Q: The target is 5-carboxymethyl-2-hydroxymuconate isomerase: MPNLTIFIQAEKMPPEANLAELTERCTRLCTDVLQAALDNVHVIYVAARQGRGHPAYAEIKFRLEPLRTPSVMDAFMARLDEAIKRHTGLTARIRCFGYPAPAIYARN

The starting binder is a nanobody, numbered sequentially along its chain: QLQLVESGGGLVQAGGSLRLSCTASGSTRSMGWFRQGPGKEREFVAVILIGIDSTYYVDSVKGRFTISRDNAKNTLYLQMNSLKSEDTAVYYCAANSDGSETADYWGKGTRVTVSS

Predicted starting complex, target first:
Amino acid sequence: MPNLTIFIQAEKMPPEANLAELTERCTRLCTDVLQAALDNVHVIYVAARQGRGHPAYAEIKFRLEPLRTPSVMDAFMARLDEAIKRHTGLTARIRCFGYPAPAIYARN
Amino acid sequence: QLQLVESGGGLVQAGGSLRLSCTASGSTRSMGWFRQGPGKEREFVAVILIGIDSTYYVDSVKGRFTISRDNAKNTLYLQMNSLKSEDTAVYYCAANSDGSETADYWGKGTRVTVSS
Repeated sequence: MPNLTIFIQAEKMPPEANLAELTERCTRLCTDVLQAALDNVHVIYVAARQGRGHPAYAEIKFRLEPLRTPSVMDAFMARLDEAIKRHTGLTARIRCFGYPAPAIYARN
Repeated sequence: QLQLVESGGGLVQAGGSLRLSCTASGSTRSMGWFRQGPGKEREFVAVILIGIDSTYYVDSVKGRFTISRDNAKNTLYLQMNSLKSEDTAVYYCAANSDGSETADYWGKGTRVTVSS
């Protein structure tokens, strides 16, 4: 963690160059705002069939840490929203889910 | 492992000022201050994010407290101005790990007592 998954309506999937730029920006947001180690940052895009709501859904799963406060998470979400809008032209529903370290079972 | 050593606590009159320091034995990511008042749970006070130097505060201390860091000395500061009796607490330095399964680091704390 952090694991960032961005579901994008298939018909609105941006070109690979835009996704490459978005990936670079999301990675910097994770390292700079969440203070994550680079090797732990994963960004995945999923082409999806939208049923209702915003054409994109961004979900981040992260480890709860004392210094990842509500104010820090608010800043992260605001900058992620700006990055998604800039590089895709879309508004994404954004949800962040924090897990305490003992609740995370991990391999690889 | 990383060690955090706080200093600068003490007794001060309401309206006074105090500066807390925390020296880290090695490299850190984010650093911050927490406090625990008598009979209360530990609460967030302030954080500084390494590299971009963004700062965040709990609402009750905004405008009165300033967090800063000297990267060359691996030292975190908390300048506390316009102190109130409600600021009486043990103040703890915290440092973030690499964000995976590494433990978070805490100092032993430094006591601040604000008298009326």

A: All structures and binding effects here are computed, not measured, and reflect how a structure prediction model judges the interface.

Q: What do L49I, Y56K and G99L do to the binder in the first round?

A: Predicted affinity falls sharply. In the parent sequence, the best design so far, L49 rests against target V33 and Q35, Y56 covers the target's helical S71, V72 and A75, and G99 grazes target N40 and R63. The variant cannot be placed reliably. Trading a broad aromatic ring for a flexible, charged lysine may cost packing, but none of the substitutions is isolated.

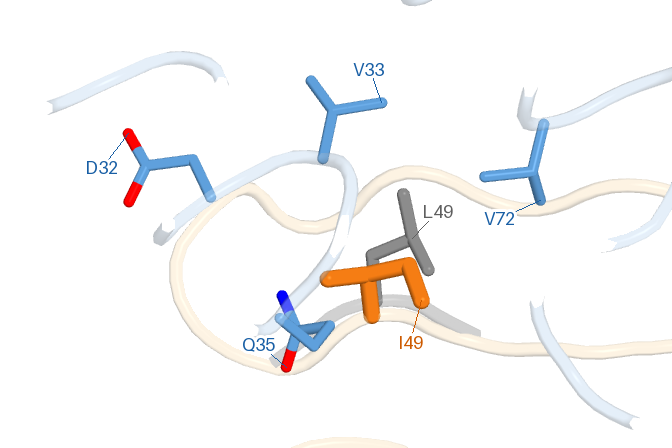
L49I is laid onto the parent's pose, with the old side chain gray, the new one orange and target D32, V33, Q35 and V72 blue. These views use one predicted model apiece and draw its polar contacts as dashes; some don't hold up in repeat predictions, and the text doesn't count them.

Q: How about S30N, N96S and D104E?

A: This variant is predicted to bind more weakly. The parent's S30 backbone hydrogen-bonds to target Q35, N96 bonds to target E65, and D104 lies against target P66. The new pose is uncertain, but serine may be too short to reach E65, and glutamate keeps a negative charge near it.

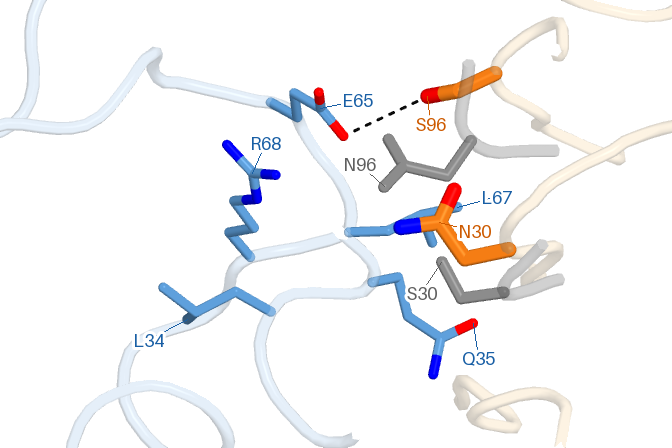
S30N and N96S are shown with target Q35, E65, L67 and R68.

Q: What happens with S30A and S54D?

A: The modelled interface improves greatly, and both substitutions enter the parent sequence. A30 keeps serine's contacts with target Q35 and L67, including the backbone hydrogen bond, which needs no hydroxyl. Where S54 only brushes target R79, D54 forms a salt bridge with it. That charge pair is the likelier explanation, although the two changes arrive together.

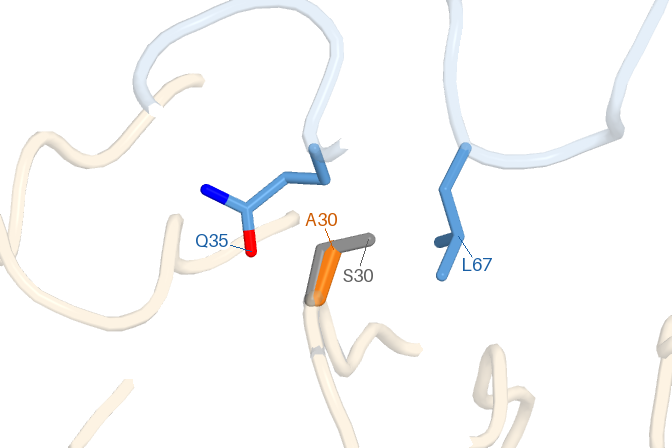
S30A is shown beside target Q35 and L67.

Q: And V47Y, L49V and T102Y?

A: They are predicted to weaken binding severely. In the parent, V47 meets target L67, L49 meets target V33 and Q35, and T102 lightly touches target R63. No dependable pose emerges for the variant. Tyrosine may crowd the space at 47, while the shorter valine may leave a gap at 49.

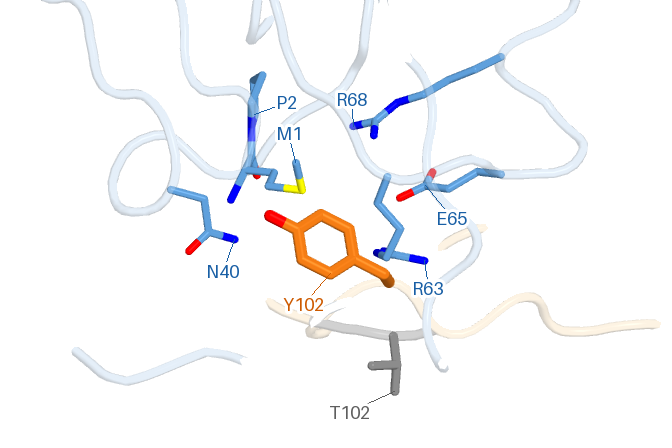
T102Y is laid onto the parent's pose near target N40, R63 and E65.

Q: What comes of L49Q, D54L and E101Y?

A: Predicted affinity drops steeply, leaving no trustworthy pose. Leucine cannot reproduce D54's salt bridge to target R79, and glutamine brings a polar amide where L49 meets the target's hydrophobic V33. The parent's E101 has a backbone hydrogen bond to target R63, whose fate is unknown.

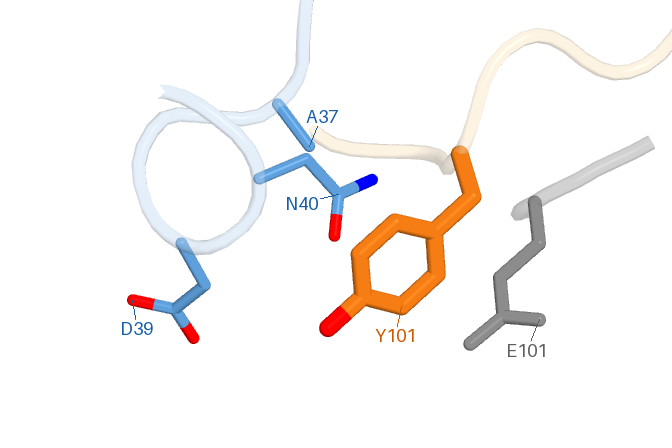
E101Y appears with target A37, D39 and N40.

Q: How does the binder fare with Y56A and N96Q?

A: It is predicted to bind far more weakly, and its placement is unresolved. Alanine lacks the ring that Y56 spreads over target S71, V72 and A75. Glutamine retains the amide that N96 offers target E65, but its extra length may spoil the hydrogen bond geometry.

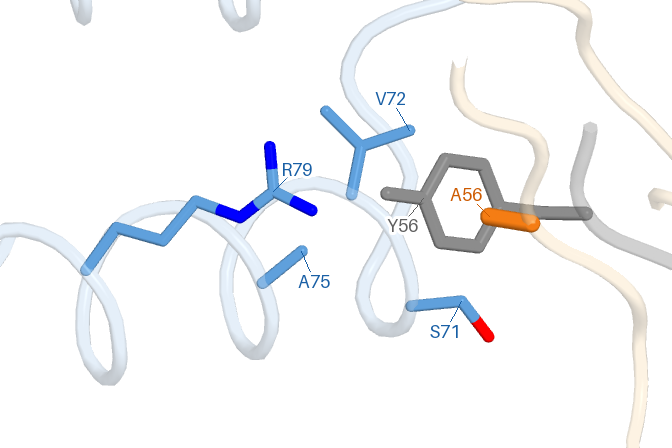
Y56A is shown with target S71, V72, A75 and R79.

Q: What about G32V, V47Y and L49I?

A: The modelled interface deteriorates badly. The parent's G32 just reaches target L67, which V47 also contacts, so enlarging both could crowd that leucine. Isoleucine branches closer to the backbone than L49 and may fit target V33 and Q35 less well. Without a reliable pose, these remain inferences.

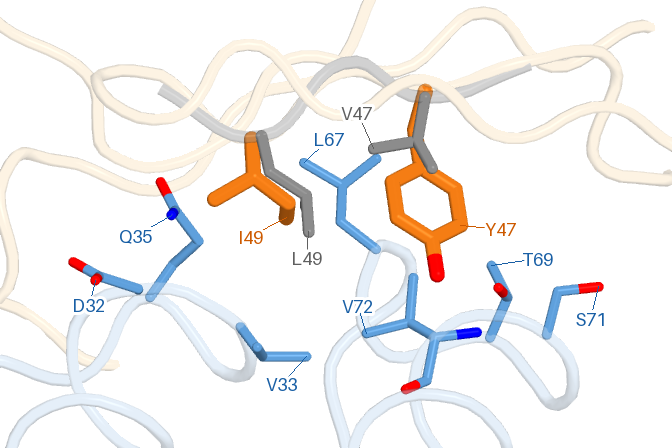
V47Y and L49I are laid onto the parent's pose beside target V33, Q35 and L67.

Q: What is the effect of Y56L, N96R and D104E?

A: Predicted affinity falls a long way. The parent uses Y56 against the target helix at S71, V72 and A75, N96 against target E65, and D104 against target P66. Leucine may be a poor stand-in for a flat ring, but the variant has no clear pose, and the loss cannot be assigned to one substitution.

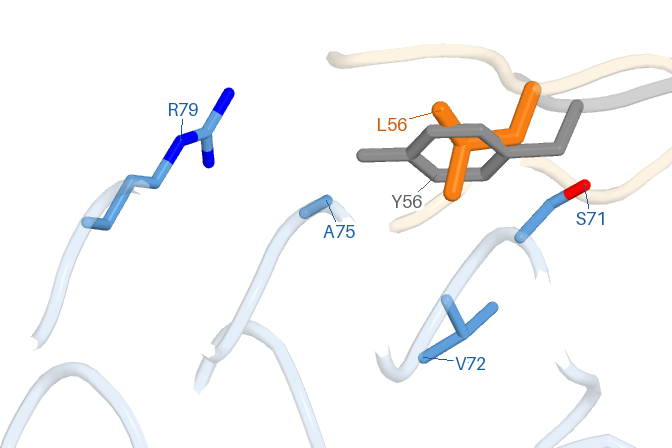
Y56L appears beside target S71, V72, A75 and R79.

Q: Where do I50V, D54S and E101D lead?

A: Together they are predicted to weaken binding. V50 preserves I50's backbone hydrogen bond to target Q35. However, S54 gives up the salt bridge to target R79, and D101 loses E101's backbone bond to target R63. This fits a useful role for D54 without proving it.

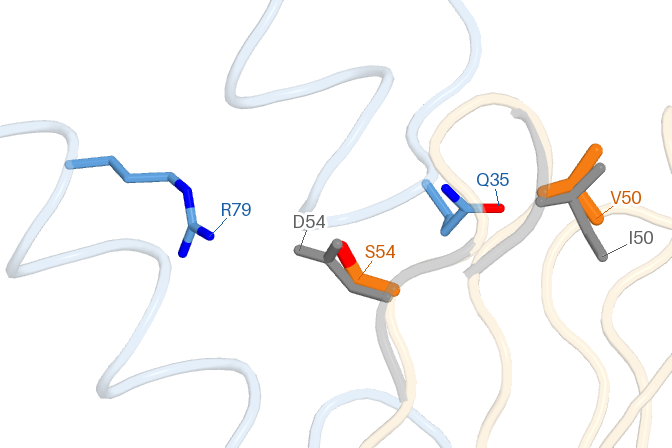
I50V and D54S are shown with target Q35 and R79.

Q: What do R29Y, A94D and A103E do?

A: The variant is predicted to bind much more weakly and finds no convincing pose. The parent's R29 lies along target Q35 and hydrogen-bonds to the backbone of target A36, which tyrosine may not manage. A94 skims target L67, so aspartate could put a charge in hydrophobic surroundings. A103 has only a faint contact with target R63.

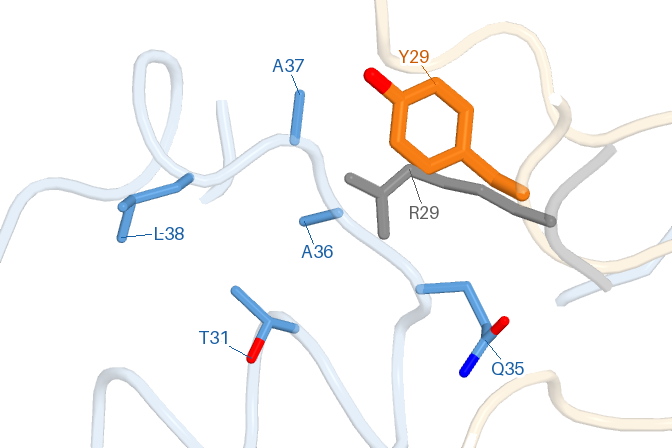
R29Y is shown near target Q35, A36 and A37.

Q: And the round with I52N, T102E and D104W?

A: Predicted affinity falls sharply. E102 turns a marginal contact with target R63 into a salt bridge, and W104 replaces an acid near target E65 with a hydrogen bond to it, while covering target P66 and L67. Against that, N52 loses I52's packing on target D32, binder I50 loses its backbone bond to target Q35, and binder E101 now sits near the like-charged E65. Attractive new contacts do not guarantee a better interface overall.

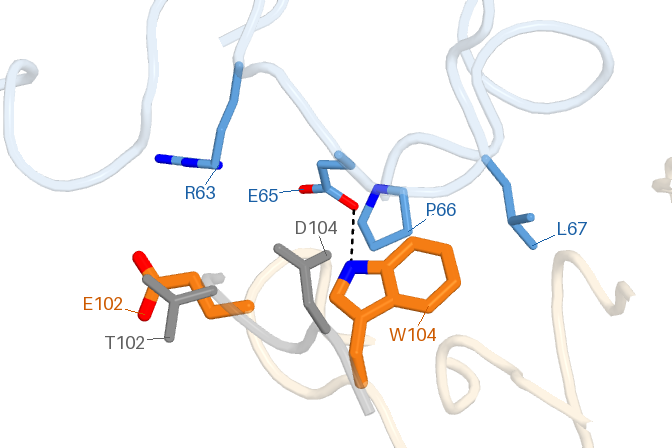
D104W and T102E appear with target R63, E65, P66 and L67.

Q: How do R29Q and N96T compare with the parent sequence?

A: The modelled interface deteriorates greatly. Q29 hardly reaches target Q35 and lacks arginine's hydrogen bond to the target A36 backbone. T96 only grazes target E65 and L67, losing asparagine's bond to E65. Both replacements appear too short to maintain those polar links.

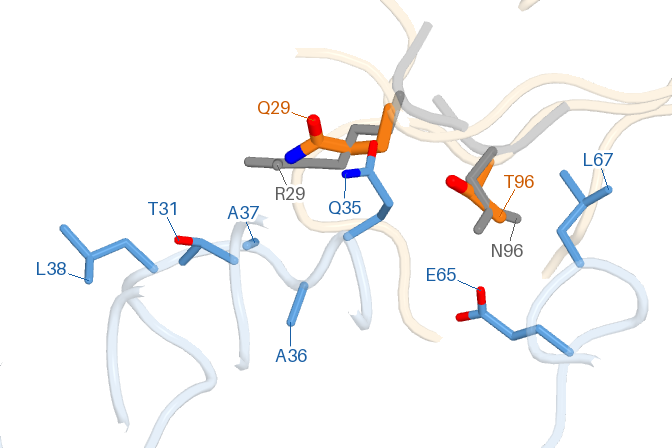
R29Q and N96T are shown with target Q35, A36, E65 and L67.

Q: What follows from N96R, T102D and A103E?

A: Predicted affinity rises, and all three join the parent sequence. R96 replaces a hydrogen bond to target E65 with a salt bridge and also bonds to the backbone of target Q35, despite lying near the target's positive R68. D102 forms a salt bridge with target R63, which threonine scarcely touches, while E103 has no stable contact. The charge pairs seem to outweigh the loss of backbone bonds from binder A30 and I50 to Q35, and of A30's contact with target L67. N96R and A103E each appear in an earlier losing combination, so a group's result need not apply to every member.

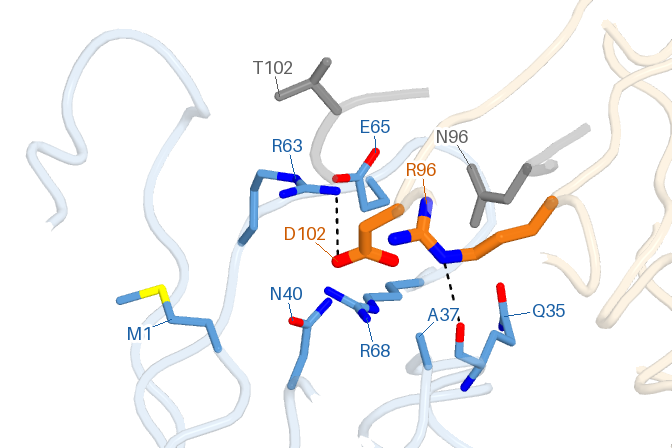
N96R and T102D appear with target Q35, R63, E65 and R68.

Q: What about I50V, G51A and S100P?

A: This design is predicted to bind more tightly and becomes the parent sequence. A51 rests against target D32, where glycine has no lasting contact. Neither residue at 50 engages the target steadily, and P100, like serine, merely brushes target A37. The added methyl may help, and alanine and proline may stiffen their loops, but the contributions cannot be separated.

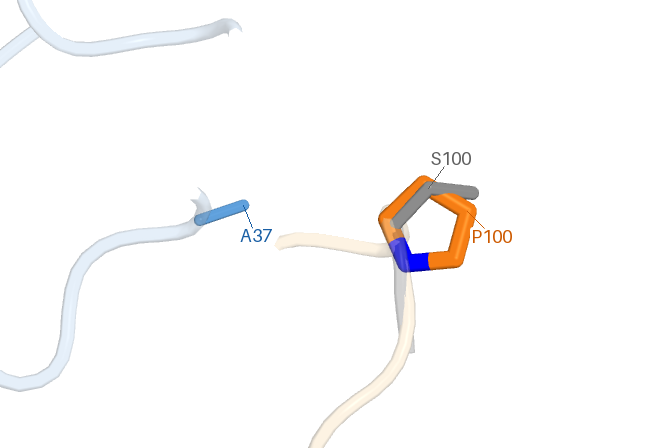
S100P is shown beside target A37.

Q: What happens with P100M and D104M?

A: Predicted affinity is essentially unchanged, so the parent sequence stays. M100 loses proline's light touch on target A37. M104 keeps the contact with target P66, adds target L67 and removes a negative charge near target E65, and binder D102 is no longer close to E65 either. The contacts do not explain why this brings no gain.

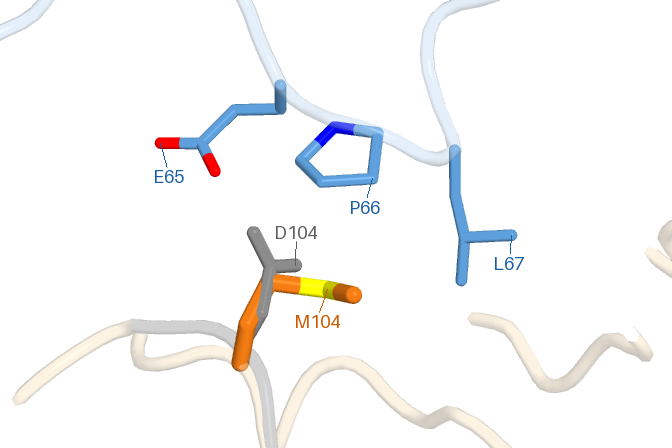
D104M is shown with target E65, P66 and L67.

Q: And V47A, Y56R and R96S?

A: They are predicted to weaken binding drastically, with no credible pose. Alanine offers target L67 less surface than V47 does, arginine replaces the ring lying on target S71, V72 and A75, and serine cannot make R96's salt bridge to target E65. Any of these could matter.

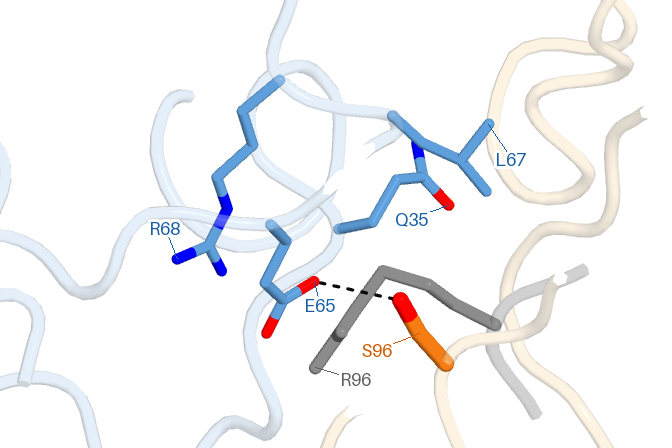
R96S appears with target Q35, E65, L67 and R68.

Q: How do L49F and R96K fare?

A: Predicted affinity falls steeply, and the variant's position is uncertain. Phenylalanine may be too bulky for L49's place against target V33 and Q35. Lysine keeps the charge of R96 but lacks its flat guanidinium group, which may matter against target Q35 and E65.

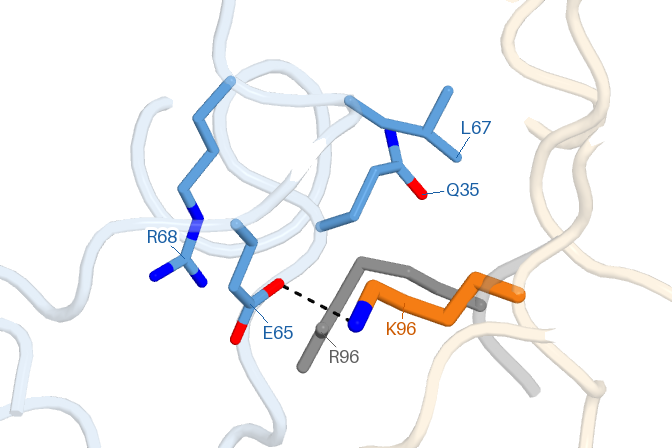
R96K is shown with target Q35, E65, L67 and R68.

Q: What do A30V and A51Y do?

A: The modelled interface deteriorates. V30 keeps alanine's contact with target Q35 and adds target L67, and Y51 meets target D32 as A51 does. Binder R96, however, no longer packs against Q35, suggesting that the extra bulk displaces a neighbor.

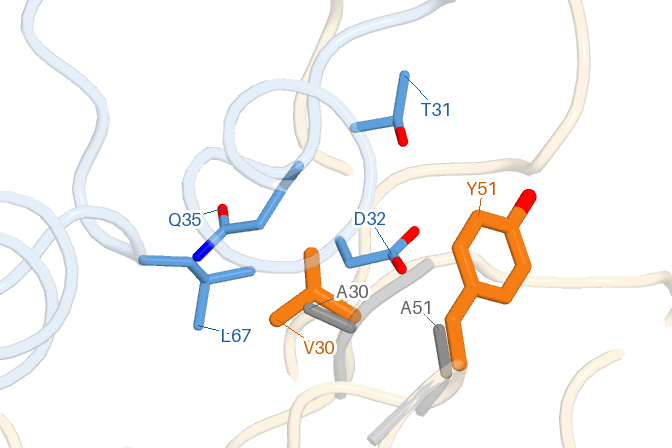
A30V and A51Y appear with target T31, D32, Q35 and L67.

Q: Which design is best overall?

A: The one carrying S30A, I50V, G51A, S54D, N96R, S100P, T102D and A103E. It has a confidently modelled interface and is predicted to bind far more tightly than the start: QLQLVESGGGLVQAGGSLRLSCTASGSTRAMGWFRQGPGKEREFVAVILVAIDDTYYVDSVKGRFTISRDNAKNTLYLQMNSLKSEDTAVYYCAARSDGPEDEDYWGKGTRVTVSS

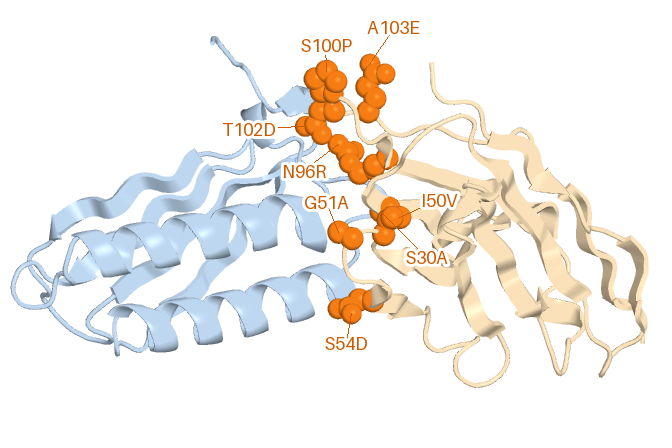
The whole final complex shows the target in pale blue and the binder in pale orange, with side chains that differ from the start as orange spheres.

Q: What does this target want from a binder?

A: The predictions favor a closely fitted hydrophobic patch flanked by complementary charges. Binder F34, V47 and W106 cover the target's P66 and L67 loop segment, with F44 on target T69. Leucine at 49 suits target V33 and Q35, and tyrosine at 56 suits the target helix at S71, V72 and A75. Every variant altering 47, 49 or 56 is predicted to bind much more weakly, though always alongside other substitutions.

Around that patch, the models favor aspartates at 54 and 102 for target R79 and R63, arginine at 96 for target E65, and arginine at 29 for the target A36 backbone. Small alanines suit 30 and 51, next to target Q35 and D32. The predictions argue against adding bulk at those two together, crowding target L67, or giving up these polar links, and an extra contact is no reason in itself to keep a substitution.